# A minibinder against a Brevibacillus putative sterol carrier protein

A methionine stood at the center of the binding site on this putative sterol carrier protein from Brevibacillus, its flexible, nonpolar side chain met by all three helices of a 79-residue minibinder. The structures described here, like every gain, loss and unchanged outcome, were computed rather than measured.

Target sequence: MLQELETLADRINQDPSTIEGWLAVYQFDVSGERGGTYQVRFCDNQVQVMEGNSNQAQCTLQLSDTNFAKLLRKQLNPTAAVMLGKIKIKGDITLALQLQRLLA

Starting binder: NNLTQAERDILLMEAALDGGVEAAYNFVFYDGLPDAEVEKILDTAKASLDDIGRNYPQFAEVTARYKGKIEGIQAKFRQ

Here is the predicted structure of the unmutated complex.
Amino acid sequence: MLQELETLADRINQDPSTIEGWLAVYQFDVSGERGGTYQVRFCDNQVQVMEGNSNQAQCTLQLSDTNFAKLLRKQLNPTAAVMLGKIKIKGDITLALQLQRLLA
Amino acid sequence: NNLTQAERDILLMEAALDGGVEAAYNFVFYDGLPDAEVEKILDTAKASLDDIGRNYPQFAEVTARYKGKIEGIQAKFRQ
Repeated sequence: MLQELETLADRINQDPSTIEGWLAVYQFDVSGERGGTYQVRFCDNQVQVMEGNSNQAQCTLQLSDTNFAKLLRKQLNPTAAVMLGKIKIKGDITLALQLQRLLA
Repeated sequence: NNLTQAERDILLMEAALDGGVEAAYNFVFYDGLPDAEVEKILDTAKASLDDIGRNYPQFAEVTARYKGKIEGIQAKFRQ
């Protein structure tokens, strides 16, 4: 799962105008055999991917490994996933709305 | 440009909920699911919208409107 997330981050960093002014740490709690805890930090017009929970996250998304893979491949609409109970949001939901611009 | 942050949040929520309603519509009418699964999907969507509106009062009006759209999909499915 980490490699796919790093690939997405690399693409975003090639055109940082899409994340201009973003300042947030998102956490993904991914359940299942391929799961793990991942953090994505937006700061200084860059995206940094980290494994673990060493930073304080303002928005945490909880979902299965299967749904996380779909999310990263843009095969799962984030808001539809929340509505259908496939993603649980903890923390600031307005940050989750902002994140949809990258994953939808 | 003259929008407040609250107005921007509402517009972002509306765009997101449009996508969610479209996805629910496709699950209901195009995926060939059993009737019980369809009803569960639609009930879950309504409960999620209620939870958002309850926990984030600034979104109560918009989530209520979109709950109405889910109810419309449910009514069409039952025909």

That methionine, target M83, lay against binder L17, S48, L49 and I70. Its neighbor L84 met binder F27 and T44, while target I93, T94 and L97 formed a second patch. Each variant was made from the best design so far, called the parent, and compared with it.

## Around target M83 and L84

T44W was predicted to destabilize the complex. In the parent, this threonine on binder helix 2 rested against target L84, but the variant could not be placed reliably on the target. The large indole ring may have needed more room than the site offered, and the threonine was kept.

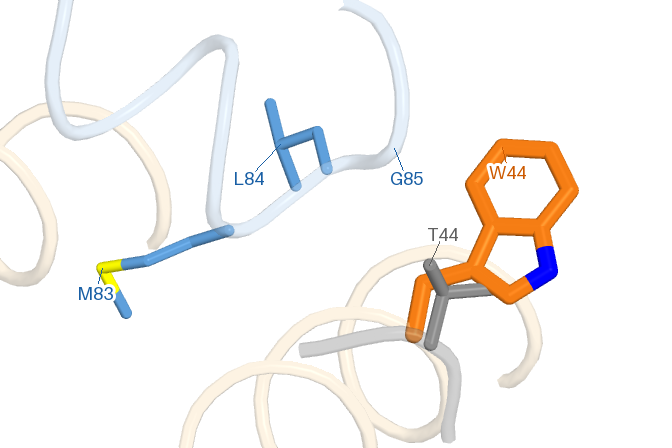
T44W near target M83, L84 and G85, with the old side chain in gray, the new one in orange and target residues in blue. These views use one predicted model apiece and draw its polar contacts as dashes; the discussion ignores those that don't recur across predictions.

L17G+A23V was expected to be a much weaker binder, and its binding mode was uncertain. On helix 1, L17 had packed against target M83, while A23 only grazed target A80. Glycine removes a hydrophobic side chain and tends to loosen helices, a plausible cause of the loss, although this pair alone could not assign the blame.

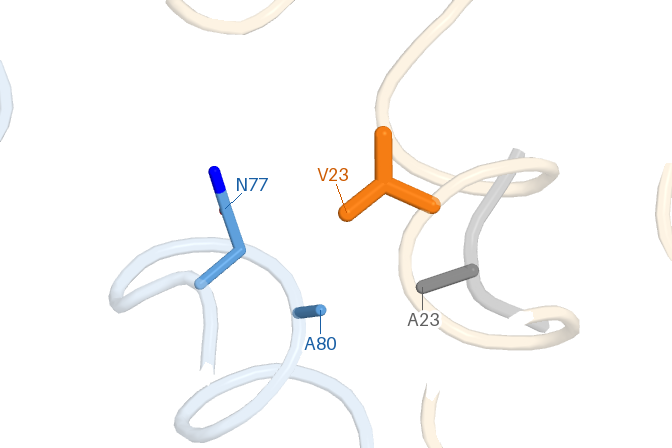
The A23V substitution beside target N77 and A80.

G20L+S48V was computed to be unfavorable and gave no trustworthy model of the complex. Binder G20 had lightly touched target N77, A80 and M83, and binder S48 had hydrogen-bonded to the backbone of target V82 and M83. Leucine may have crowded the first site, while valine lacks the hydroxyl used at the second.

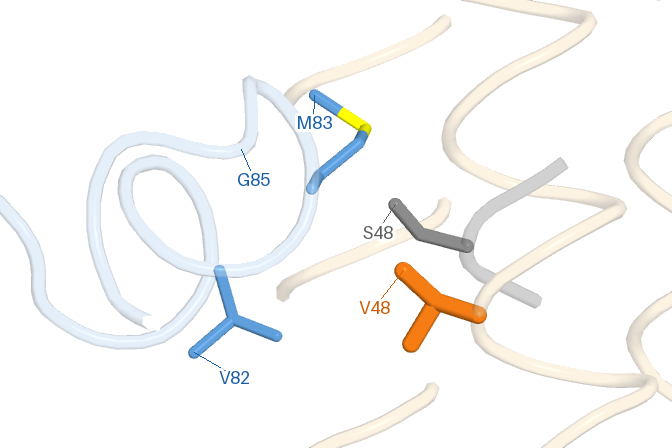
The S48V substitution beside target V82, M83 and G85.

For A16S+A45W, the prediction was a weaker binder, with no dependable placement. Binder A16 had nestled against target T79, and the backbone of binder A45 had hydrogen-bonded to that of target M83. Backbones so close probably leave little space for tryptophan, though the added polarity of serine could also have cost something.

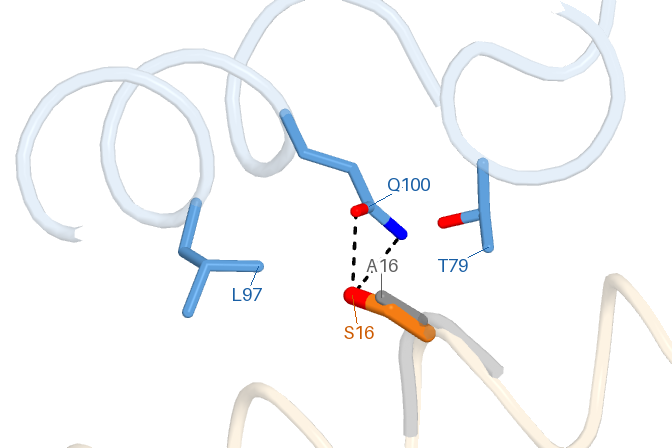
The A16S substitution with target T79, L97 and Q100.

F27M was predicted to stabilize the complex and became the parent. The phenylalanine on helix 1 had packed against target L84, whereas methionine only brushed it. A flexible chain may have been easier to accommodate than a rigid ring, but the contacts themselves did not explain the gain.

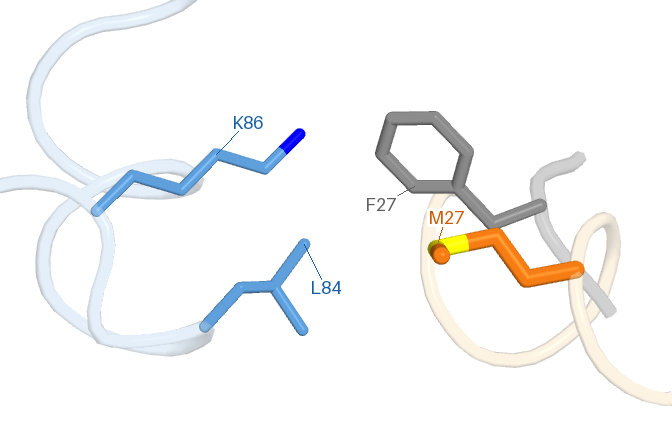
F27M beside target L84 and K86.

## Along binder helix 1, from target T94 to T79

D9N+I41A was computed to be favorable, and both substitutions were carried forward. Binder D9 had made glancing contact with target T94 and L97, and the similarly shaped but uncharged asparagine settled against T94. On helix 2, position 41 skimmed target L84 both before and after. The closer fit, the trimmed side chain or both could have helped.

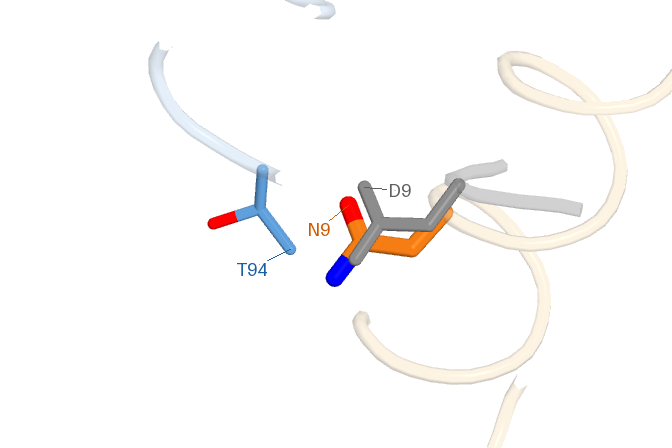
The D9N substitution next to target T94.

G20N was predicted to be very harmful. The parent's glycine lay close to target N77, T79, A80 and M83, and with asparagine no convincing complex emerged. Together with the earlier leucine variant, this single substitution suggested that helix 1 passed too near the target here to admit a sizable side chain, whether polar or nonpolar.

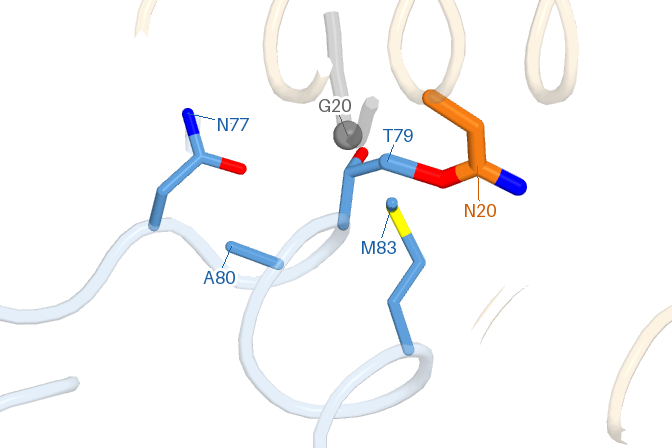
G20N among target N77, T79, A80 and M83.

A16Y+G20K was predicted to destabilize the complex severely, leaving the binder's position unresolved. The original alanine and glycine sat one helical turn apart, both facing target T79. An aromatic ring and a long charged chain probably overfilled this close approach, although their separate costs were unknown.

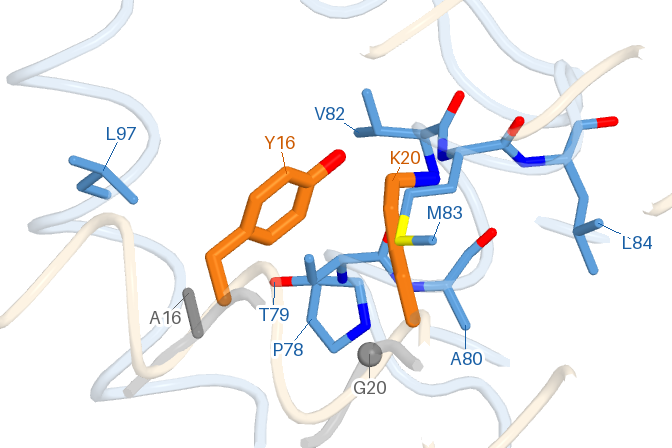
A16Y+G20K laid onto the parent's pose, near target T79, A80, M83 and L97.

With N9I, the design was expected to be a far weaker binder. Asparagine had rested against target T94, and the isoleucine variant had no reliable binding geometry. A branched hydrocarbon may have suited the neighborhood of the threonine hydroxyl less well than a polar amide did. Binder N9 stayed.

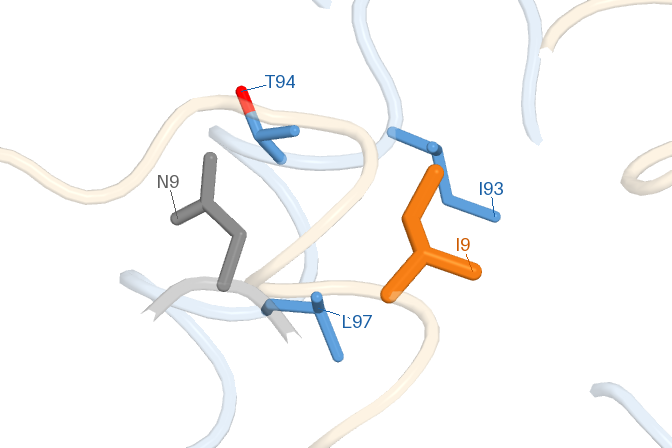
N9I superimposed on the parent's pose, with target I93, T94 and L97.

## Binder helix 2 and the following loop

A41M+F59Q was computed to be unfavorable. Methionine packed against target L84, which alanine had only grazed. In the binder loop, however, F59 had covered target I93 and T94, and glutamine held no lasting contact. Losing that aromatic cover was a plausible cost, but the methionine could not be assumed helpful merely because it touched more of the target.

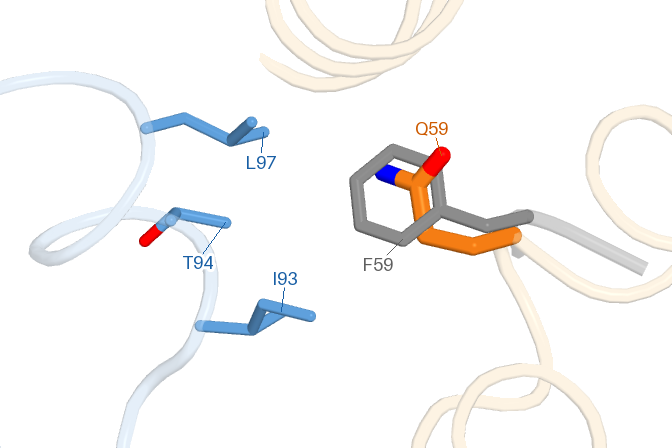
The F59Q substitution opposite target I93, T94 and L97.

S48L was predicted to be harmful. Serine had both packed against target M83 and hydrogen-bonded to its backbone, whereas leucine leaned on target V82. Elsewhere, binder A23 gained contact with target A80, and binder Y56 a hydrogen bond to the backbone of target I93. Binder T44, F59 and I70, though, lost their packing with target L84, I93 and M83, respectively. The small hydroxyl side chain seemed to help seat the whole interface.

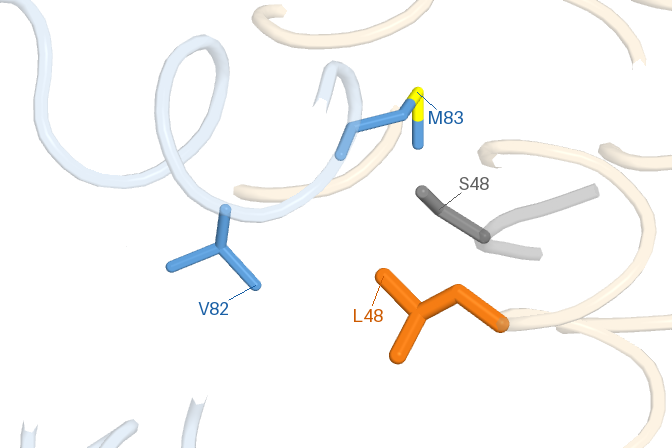
S48L beside target V82 and M83.

A41I was expected to give a weaker binder. Both side chains made only marginal contact with target L84, so the contacts offered no explanation, although alanine does favor a helix more than isoleucine does. Because this variant restored the starting residue while keeping binder N9, it showed that A41 had a predicted benefit of its own. The contribution of D9N remained unseparated.

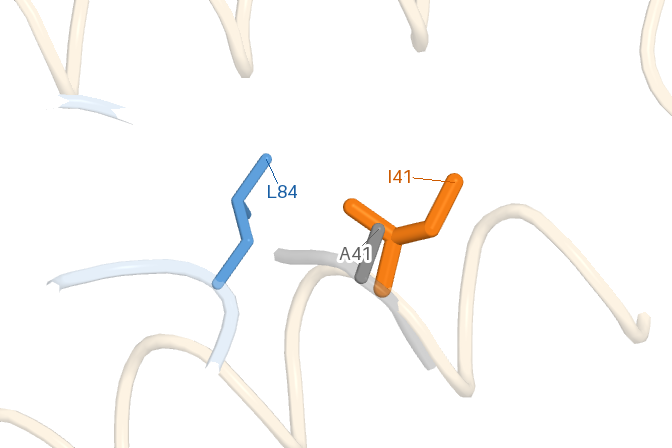
A41I next to target L84.

A16N+S48V was computed to be highly unfavorable, with no credible arrangement of the two proteins. Valine could not supply the hydrogen bond from binder S48 to the backbone of target M83, and asparagine put a larger, polar group where binder A16 had met target T79. Either or both may have unseated the binder.

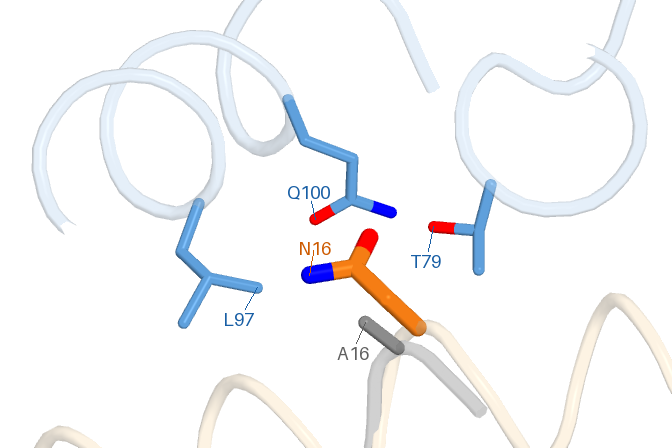
The A16N substitution overlaid on the parent's pose, with target T79, L97 and Q100.

## The target surface from N77 to L84

A24I+A47N was predicted to stabilize the complex greatly and became the parent. On helix 1, A24 had made no consistent contact, but isoleucine reached both target M83 and L84. Position 47 on helix 2 had no steady partner on the target in either form. Binder L12 and F59 also gained packing against target L97. Added hydrophobic burial by I24 was the likeliest explanation, though neither substitution was tested alone.

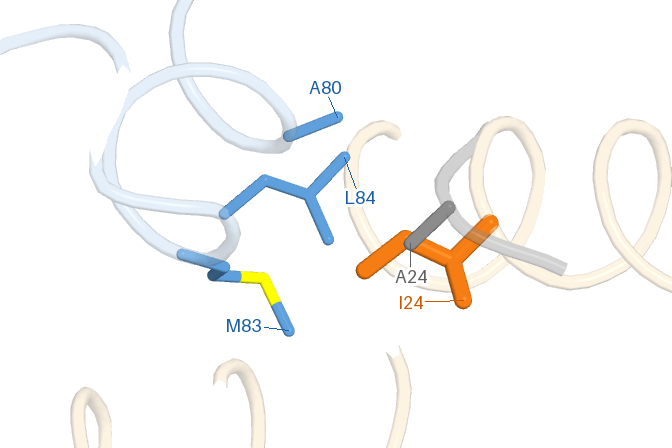
The A24I substitution with target A80, M83 and L84.

A16Q+T44M was expected to be a much weaker binder and could not be positioned with confidence. In the parent, A16 fitted against target T79 and Q100, with its backbone hydrogen-bonded to T79, while binder T44 lay against target L84. Every variant that enlarged position 16 had fared worse, which suggested tight space there, but each had also carried a second substitution.

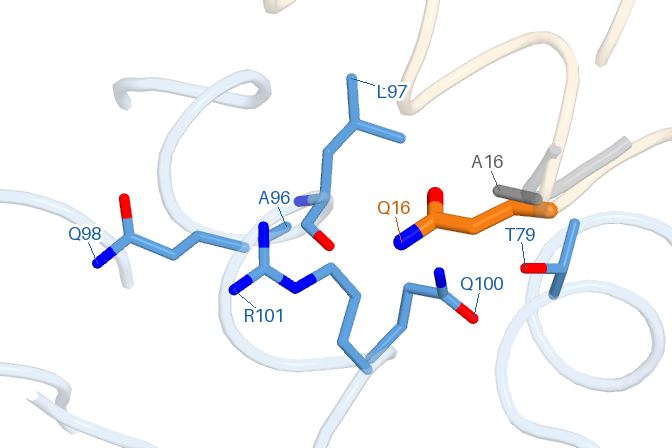
The A16Q substitution laid onto the parent's pose, near target T79, L97, Q100 and R101.

A23V was predicted to be harmless but no improvement, and it was not kept. Valine preserved alanine's contact with target N77 and added one with target A80, while binder A16 lost its backbone hydrogen bond to target T79. These effects may have canceled. The result also pointed to L17G as the damaging half of L17G+A23V, with the caution that the parents differed.

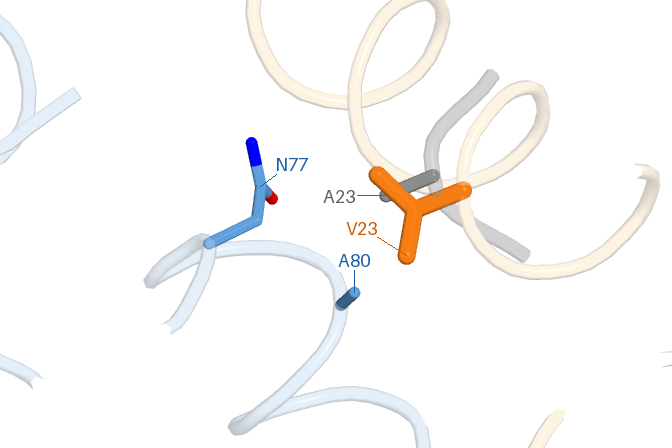
A23V alongside target N77 and A80.

T44I+E71K was computed to be roughly neutral, so the parent stayed. Isoleucine, which is beta-branched like threonine, maintained the packing against target L84. Position 71 on helix 3 made no persistent target contact with either charge, and binder F59 lost its contact with target L97. The hydroxyl of binder T44 therefore appeared dispensable, at least in this pairing.

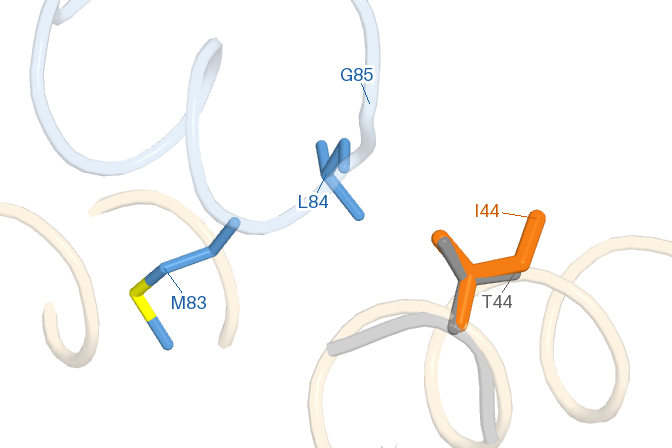
The T44I substitution near target M83, L84 and G85.

## The interface as a whole

The best design carried D9N+A24I+F27M+I41A+A47N and was expected to be a much stronger binder than the start, with a confidently modelled interface.

Final binder: NNLTQAERNILLMEAALDGGVEAIYNMVFYDGLPDAEVEKALDTAKNSLDDIGRNYPQFAEVTARYKGKIEGIQAKFRQ

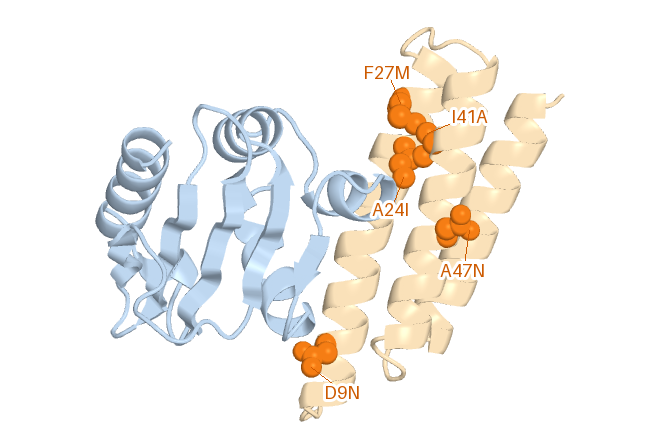
The final complex, with the target in pale blue, the binder in pale orange and side chains that differ from the start as orange spheres.

The predictions favored a largely nonpolar enclosure for target M83 and L84, built from binder I24, T44, A45, L49 and I70, with the small hydroxyl side chain of S48 bonding to the target backbone. Threonine or isoleucine appeared to serve at binder position 44. At the margin, methionine was preferred to phenylalanine at 27 and alanine to isoleucine at 41, and keeping L17 looked prudent.

Over target I93, T94 and L97, the favored design placed the hydrophobic binder residues L12, M13, I52, Y56 and F59, with Y56 also hydrogen-bonding to the backbone of target G91. Beside target T94, polar asparagine at binder position 9 was much preferred to isoleucine.

Where the chains came closest, the predictions favored small residues: glycine at binder position 20 and, on evidence from paired substitutions only, alanine at 16 and 45. They argued against adding bulk at those sites, placing tryptophan at 44, exchanging S48 for a hydrophobic residue and, less directly, removing the ring of F59.